Fitting an antibody Fv to a bacterial DUF5615 protein

The target is a bacterial DUF5615 domain-containing protein, or one domain of it: MNYQKLDAGLAIALNEIENPEEPSLVVFVHTNSPLDADKITFLESFGITGVTEGKDIFTATLSVNAISELSQQPWVQYLKLSQKLRLINR

The site is mostly helical, mixing exposed phenylalanines with acidic and polar side chains. The binder starts as this antibody Fv: VH: QVQLVQSGAEVKKPGSSVKVSCKASGYNFKRSAISWVRQAPGQGLEWMGRIIVVVGSTNYAQKFQGRVTITADKSTSTAYMELSSLRSEDTAVYYCARTELGGGKTGKLDYWGQGTTVTVSS VL: QSVLTQPPSASGTPGQRVTISCSGSSSEIRRSLINWYQQLPGTAPKLLIYDNNKRRRGVPDRFSGSKSGTSASLAISGLQSEDEADYYCAAYLVFEKVSVFGGGIKLTVL

Structure prediction before any mutation:
Amino acid sequence: MNYQKLDAGLAIALNEIENPEEPSLVVFVHTNSPLDADKITFLESFGITGVTEGKDIFTATLSVNAISELSQQPWVQYLKLSQKLRLINR
Amino acid sequence: QVQLVQSGAEVKKPGSSVKVSCKASGYNFKRSAISWVRQAPGQGLEWMGRIIVVVGSTNYAQKFQGRVTITADKSTSTAYMELSSLRSEDTAVYYCARTELGGGKTGKLDYWGQGTTVTVSS
Amino acid sequence: QSVLTQPPSASGTPGQRVTISCSGSSSEIRRSLINWYQQLPGTAPKLLIYDNNKRRRGVPDRFSGSKSGTSASLAISGLQSEDEADYYCAAYLVFEKVSVFGGGIKLTVL
């Protein structure tokens, strides 16, 4: 996990999650460059679909594992927790 | 049929480097991770590192950080592990193993190469 | 210093049920999925059980896995002579982004 790429709200929220493979956090993902086909293939491997080539920001519901993997990619600039879209009990 | 075929046995002197290859077939190589695991004689399995093939991102066990380099050539469906500054305790069988990525799964090593014996002796 | 600890050996007789243990030393293991590998003498390891309790296709149903907290178990019912092998538990540590193996356990069939 590269914590330097996470906003403080996201870093705190990660510690509250029990299942690291369950998608549970809505996150804004900022990239350093427009997404290409290989980066889209990477995203799909972690269950992230519907992201368009050529974008440099997207929103996804992510697991702790997916956030950890994305944070280590050189082409990922920053990850920020969406304060409007949190998973709610039940 | 998924298959991982490794390069042949090697004998090396202390201080040198070794590079082991792992050729994959029977699946979409880009949609996988390749891990390297070694086993010294009479010892257990030791995870060294992995590469996520499509983007080339790597993670290494702390013990090998700075000595191991894992790469992949997508055009030949081949992964490589290079270990530098060899010493006698690096004598081991070196395995490559696959994780098929999907749904955020990692760490499951479902297909293994046959192993490559590396002997480091003076 | 191992994150996953296994006893060094176990034994049983044909037809018995044996249980092979794996103990996590870190709270991160509580959040991890445990995989189990069999290594027959002179061969590469083989995946038996993944995601704590799922059998790989082709693995006999007499092999089963379970996990509770930081402890995991591999059970072998109806023990057979060909089950004599080394058995490893393993986990992916999501925060550290590395995998770890237990020390392995040599199962002897008497």

Numbering is sequential along each chain. Binder residues are labelled VH or VL, and unlabelled numbered residues are the target's. All structures and binding changes here are computed predictions, with nothing measured.

Q: Is a design with valine in place of VH Thr58 and phenylalanine in place of VH Leu101 better, worse or tied?

A: Far worse, by prediction. In the parent, the best design so far, VH Leu101 in CDR-H3 rests against Ser45, while VH Thr58 has no stable contact. The variant cannot be placed reliably, leaving the cause open.

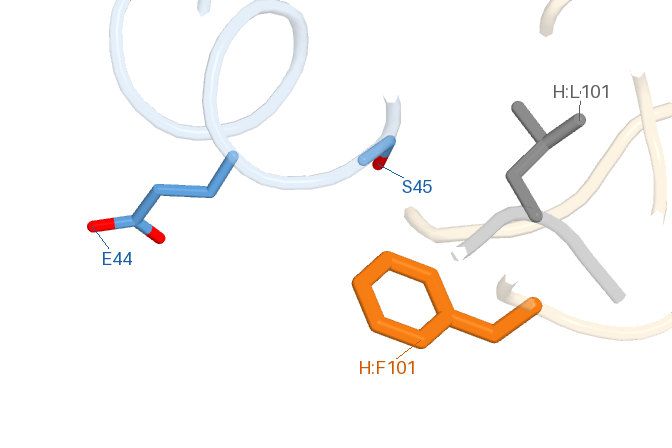
Phenylalanine (orange) in place of VH Leu101 (gray), overlaid on the parent's pose near target Glu44 and Ser45 (blue). Each close-up shows one of several predicted models, with close polar atoms joined by dashes; a bond that most other predictions lack is treated as absent in the text.

Q: Which way does binding move with asparagine in place of VL Arg31 and arginine in place of VL Phe95?

A: Predicted binding falls steeply, with no dependable pose. VL Arg31 only grazes the target, whereas VL Phe95 in CDR-L3 lies against Met1 and Val64 and shares a backbone hydrogen bond with Met1. A charge may suit that nonpolar patch poorly.

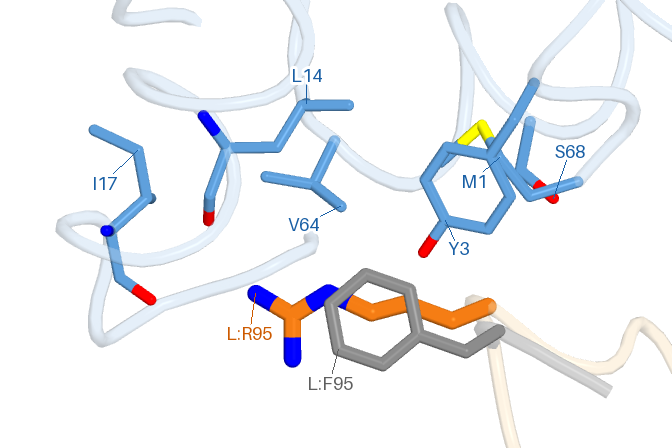
Arginine in place of VL Phe95, overlaid near Met1 and Val64.

Q: Does glutamate in place of VH Thr106 strengthen the hold?

A: No, modelled binding gets much weaker and the placement uncertain. The threonine sits against Phe46, where a carboxylate may be costly to shield from water.

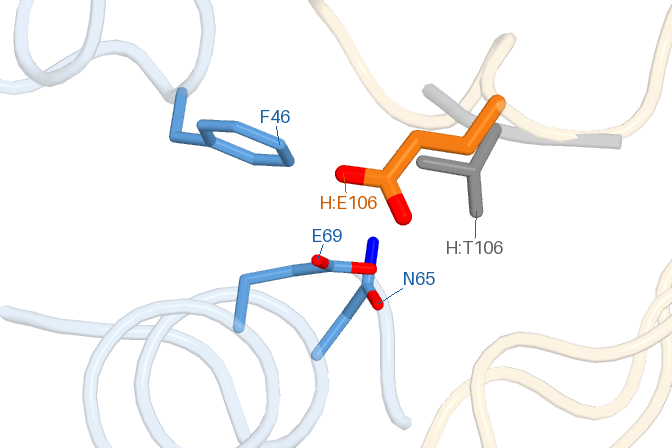
Glutamate in place of VH Thr106, overlaid near Phe46, Asn65 and Glu69.

Q: Better, worse or tied: serine in place of VH Gly103 and valine in place of VL Arg31?

A: Much worse, with no convincing predicted complex. The glycine hydrogen-bonds to Ser45, backbone to backbone. A side chain might disturb that approach, though losing the arginine could also matter.

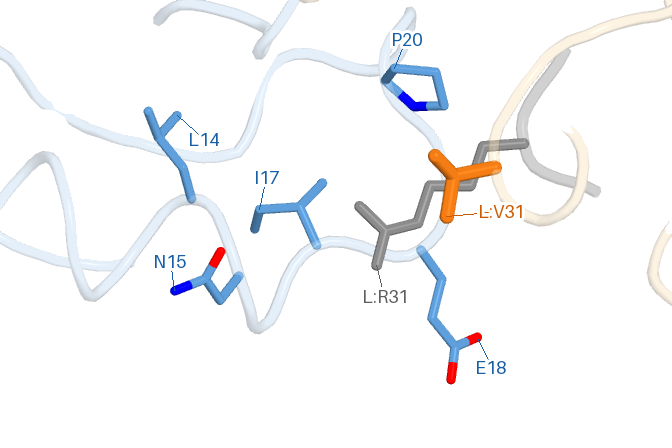
Valine in place of VL Arg31, near Asn15, Ile17 and Pro20.

Q: Where does binding go with glutamate in place of VH Ser57 and methionine in place of VL Val94?

A: Sharply downward in the prediction. The serine hydrogen-bonds to Gln73. The valine nestles among Pro20, Val64 and Asn65, its backbone bonding to Ser68. Methionine may be too long there, but the new contacts are uncertain.

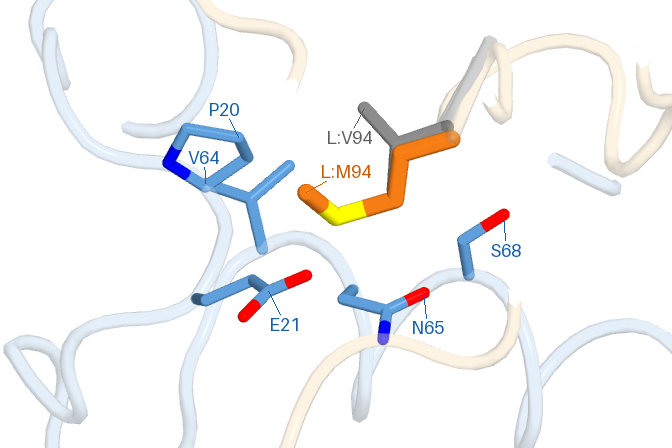
Methionine in place of VL Val94, overlaid near Pro20, Val64 and Asn65.

Q: Do histidine in place of VH Gly104 and arginine in place of VH Lys105 tighten binding?

A: No, it is predicted to be far weaker, without a settled pose. The glycine's backbone bonds to Asn65 and the Ser45 backbone, while the lysine merely brushes Glu21. So close an approach may leave no room for a ring.

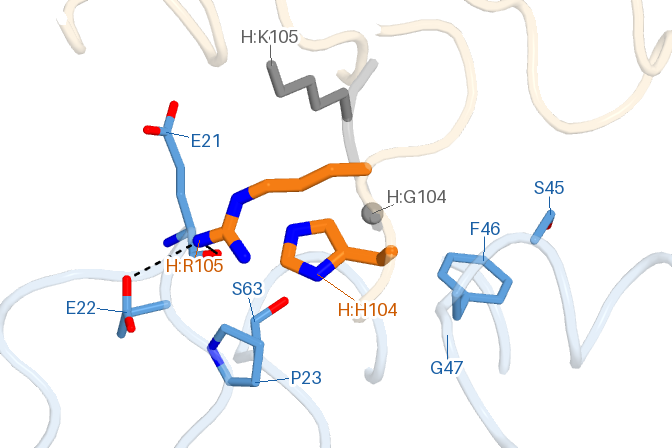
Histidine and arginine in place of VH Gly104 and VH Lys105, near Glu21, Ser45 and Phe46.

Q: How would you rate histidine in place of VH Thr58 with tyrosine in place of VH Gly103?

A: Far worse, with no clear computed fit. Only the glycine has a steady contact to lose, its bond to Ser45, but the pairing prevents assigning blame.

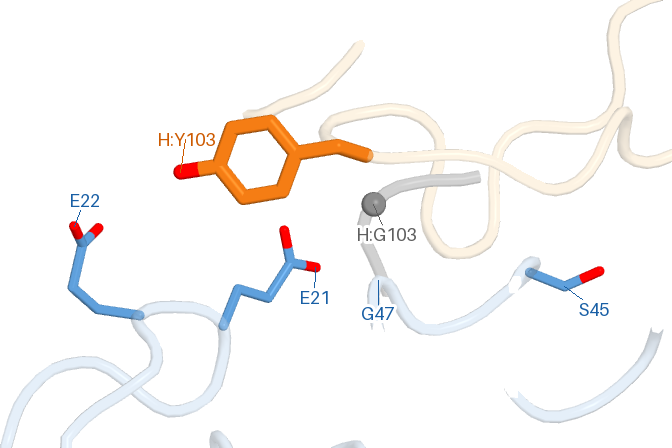
Tyrosine in place of VH Gly103, overlaid near Glu21 and Ser45.

Q: In which direction do histidine in place of VH Arg31 and threonine in place of VH Leu101 move binding?

A: Predicted binding deteriorates greatly, and the pose becomes unreliable. This CDR-H1 arginine leans on Thr41 and forms a salt bridge with Glu44, which a shorter, mostly neutral histidine probably cannot keep. Threonine may also cover Ser45 less well.

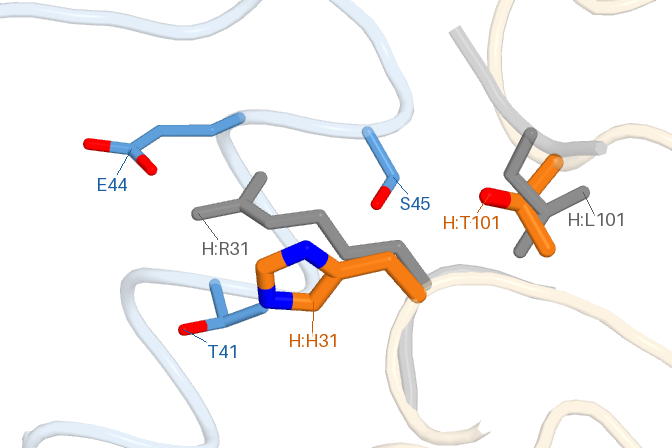
Histidine and threonine in place of VH Arg31 and VH Leu101, overlaid near Thr41, Glu44 and Ser45.

Q: Does aspartate in place of VH Arg50 strengthen binding?

A: No, expected binding is much weaker, with no trustworthy placement. This CDR-H2 arginine forms a salt bridge with Glu69, so reversing its charge probably turns attraction into repulsion.

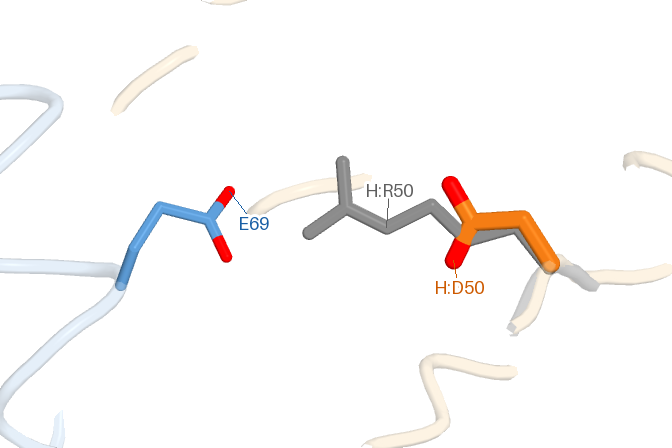
Aspartate in place of VH Arg50, overlaid near Glu69.

Q: Is serine in place of VH Thr99 with asparagine in place of VL Tyr92 better, worse or tied?

A: Far better by prediction, and this design becomes the parent. Neither new residue contacts the target steadily. The tyrosine's hydrogen bond to Glu69 disappears, as does the packing of VH Thr106 against Phe46. Meanwhile VL Arg31 gains a hydrogen bond to the Ile17 backbone, and VL Lys97 one to Asn65. Smaller side chains may let the loops settle differently, though neither swap can be credited alone.

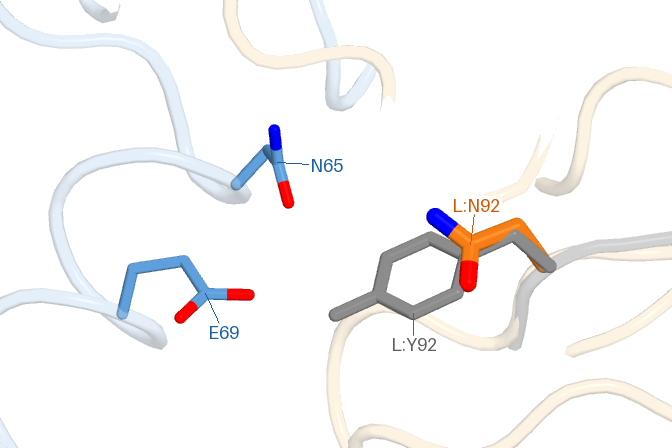
Asparagine in place of VL Tyr92, near Asn65 and Glu69.

Q: Which way does binding shift with tryptophan in place of VH Leu101 and isoleucine in place of VL Val94?

A: Predicted binding stays about level, so the parent remains. Tryptophan trades Ser45 for the rings of Phe42 and Phe46, and VH Lys105 settles against Glu21. Isoleucine, branched like valine, keeps the same contacts. The aromatic packing brings this pair no net gain.

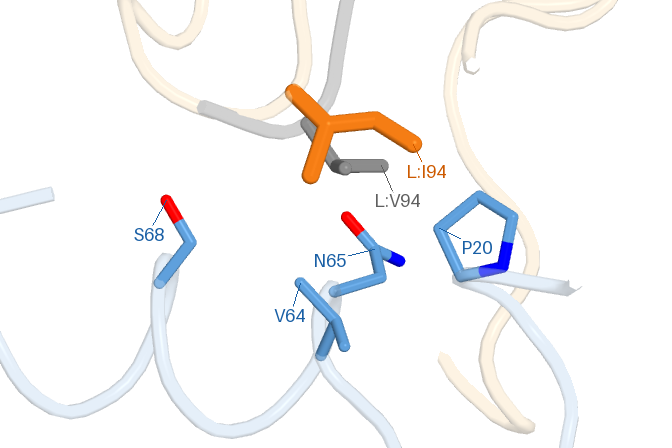
Isoleucine in place of VL Val94, near Pro20, Val64, Asn65 and Ser68.

Q: Do phenylalanine in place of VH Gly104 and asparagine in place of VL Val94 improve the grip?

A: No, the modelled grip is far weaker and the pose unresolved. The ring may crowd the backbone bonds to Ser45 and Asn65, and polar asparagine may match Pro20 and Val64 poorly.

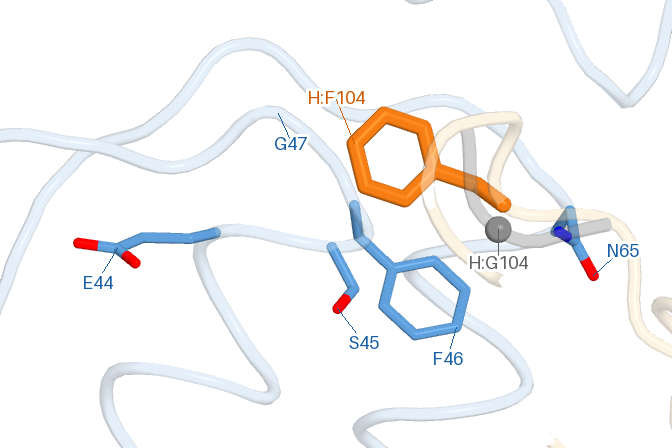
Phenylalanine in place of VH Gly104, overlaid near Ser45, Phe46 and Asn65.

Q: Better, worse or tied: valine in place of VH Gly104 and tryptophan in place of VL Arg31?

A: Much worse, with no credible modelled arrangement. In this parent, the CDR-L1 arginine hydrogen-bonds to the backbones of Leu14 and Ile17. Tryptophan is unlikely to copy that, and valine may strain the loop beside Ser45.

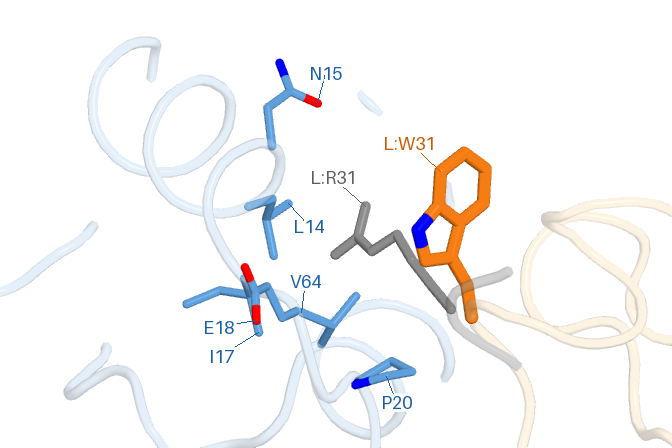
Tryptophan in place of VL Arg31, near Leu14, Ile17 and Pro20.

Q: Where do asparagine in place of VH Ser57 and glycine in place of VL Phe95 take binding?

A: Far downward, and the predicted placement is doubtful. Glycine removes the ring covering Met1 and Val64, while asparagine may alter the bond to Gln73. Either could contribute.

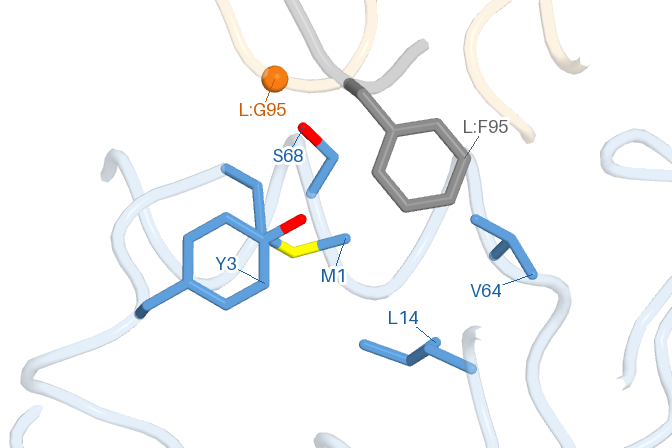
Glycine in place of VL Phe95, near Met1, Tyr3 and Val64.

Q: Does isoleucine in place of VL Arg31 strengthen the hold?

A: No, computed binding gets much weaker. Isoleucine touches Pro20, but its side chain cannot hydrogen-bond to the Leu14 and Ile17 backbones. This lone swap suggests that arginine's reach and polar tip matter here.

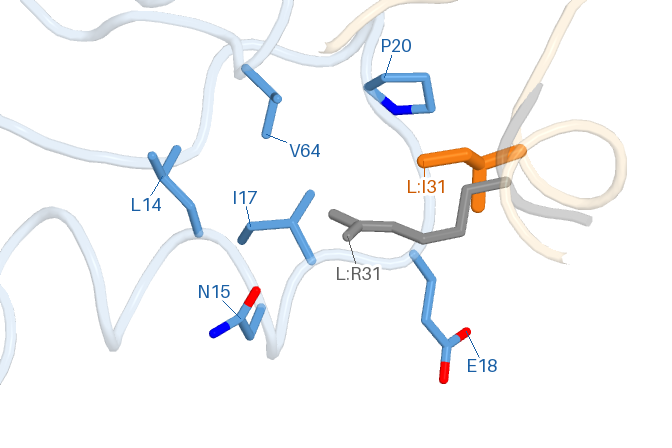
Isoleucine in place of VL Arg31, near Leu14, Ile17 and Pro20.

Q: Is leucine in place of VL Lys97 better, worse or tied?

A: Better by prediction, making this the new parent. Leucine keeps the CDR-L3 lysine's packing against Ser68, Glu69 and Gln72 but gives up its Glu69 salt bridge and Asn65 hydrogen bond. VL Arg31 also loses its bond to Ile17, keeping the one to Leu14. Leucine may supply the packing without the cost of partly burying a charge.

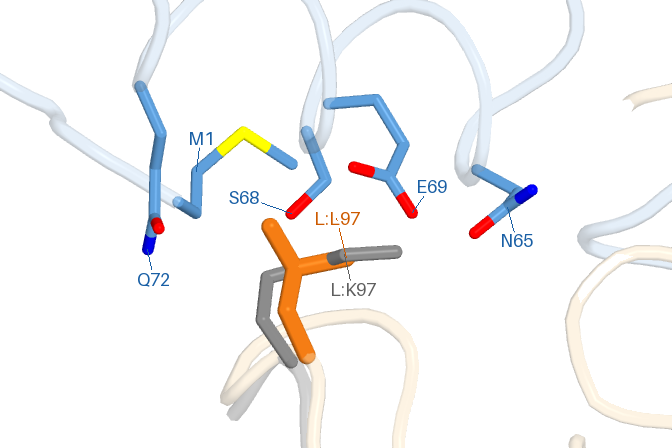
Leucine in place of VL Lys97, near Ser68, Glu69 and Gln72.

Q: How does binding move with phenylalanine in place of VH Val54 and methionine in place of VL Arg31?

A: Predicted binding drops sharply. Phenylalanine keeps the valine's contacts with Asp38 and Thr41 but loses Phe42, and the VH Arg31 salt bridge to Glu44 goes too. Methionine exchanges the Leu14 hydrogen bond for contact with Pro20. Both swaps may share the blame.

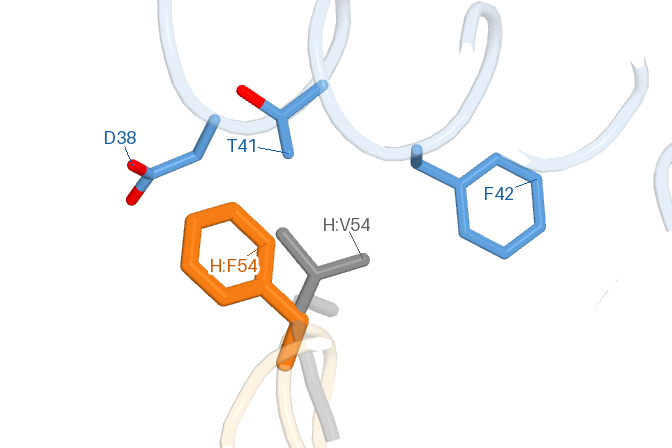
Phenylalanine in place of VH Val54, near Asp38, Thr41 and Phe42.

Q: Do serine in place of VH Arg50 and aspartate in place of VL Leu97 strengthen binding?

A: No, predicted binding gets weaker. Serine forfeits the Glu69 salt bridge. Aspartate hydrogen-bonds to Ser68, Gln72 and the Met1 backbone, yet packs only against Gln72. VL Val94 also leaves Pro20, and VL Phe95 loses its backbone bond to Met1. The new bonds apparently do not repay these losses.

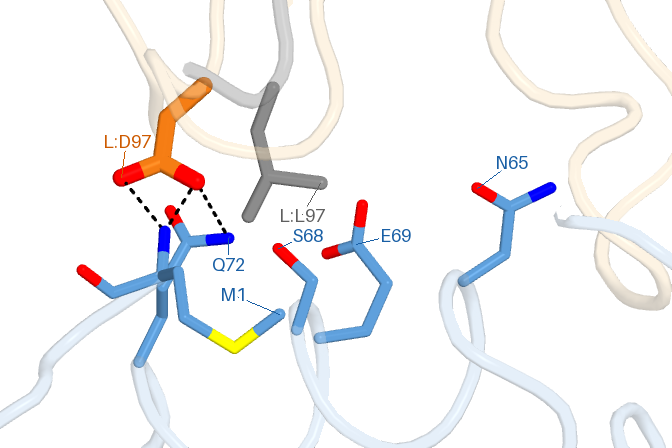
Aspartate in place of VL Leu97, near Met1, Ser68 and Gln72.

The best design overall, predicted to bind far better than the start, carries serine in place of VH Thr99, asparagine in place of VL Tyr92 and leucine in place of VL Lys97: VH: QVQLVQSGAEVKKPGSSVKVSCKASGYNFKRSAISWVRQAPGQGLEWMGRIIVVVGSTNYAQKFQGRVTITADKSTSTAYMELSSLRSEDTAVYYCARSELGGGKTGKLDYWGQGTTVTVSS VL: QSVLTQPPSASGTPGQRVTISCSGSSSEIRRSLINWYQQLPGTAPKLLIYDNNKRRRGVPDRFSGSKSGTSASLAISGLQSEDEADYYCAANLVFELVSVFGGGIKLTVL

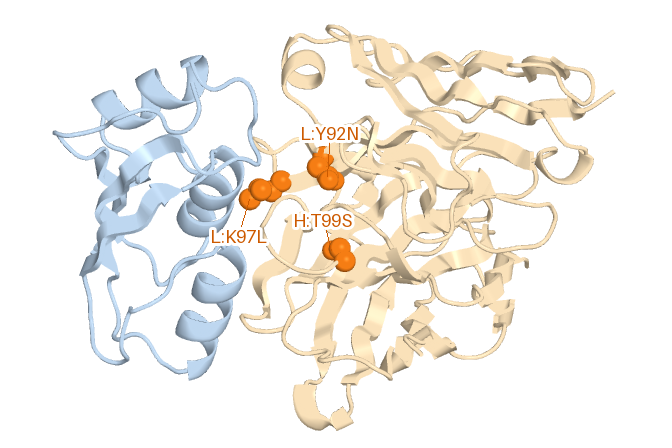
The final complex, with the target pale blue, the binder pale orange and the changed side chains as orange spheres.

Against this target, the predictions favor positive side chains facing the acids: VH Lys30 and framework VH Lys74 at Asp38, VH Arg31 at Glu44, and VH Arg50 at Glu69. Aliphatic VH Ile52, VH Val54 and VH Val55 cover Phe42, and VH Leu101 meets Ser45. Polar VH Ser57 and VH Asn59 bond to Gln73 and Gln72, respectively.

On the light chain, they favor VL Arg31 reaching the Leu14 backbone, along with nonpolar CDR-L3 side chains: valine or isoleucine at VL 94 by Pro20, VL Phe95 over Met1 and Val64, and VL Leu97 against Ser68, Glu69 and Gln72. The smaller VH Ser99 and VL Asn92 are favored as a pair.

The predictions argue most directly against aspartate at VH 50, glutamate at VH 106 and isoleucine at VL 31. Replacing VH Gly103, VH Gly104 or VL Phe95 also looks unfavorable, though that evidence comes only from paired swaps.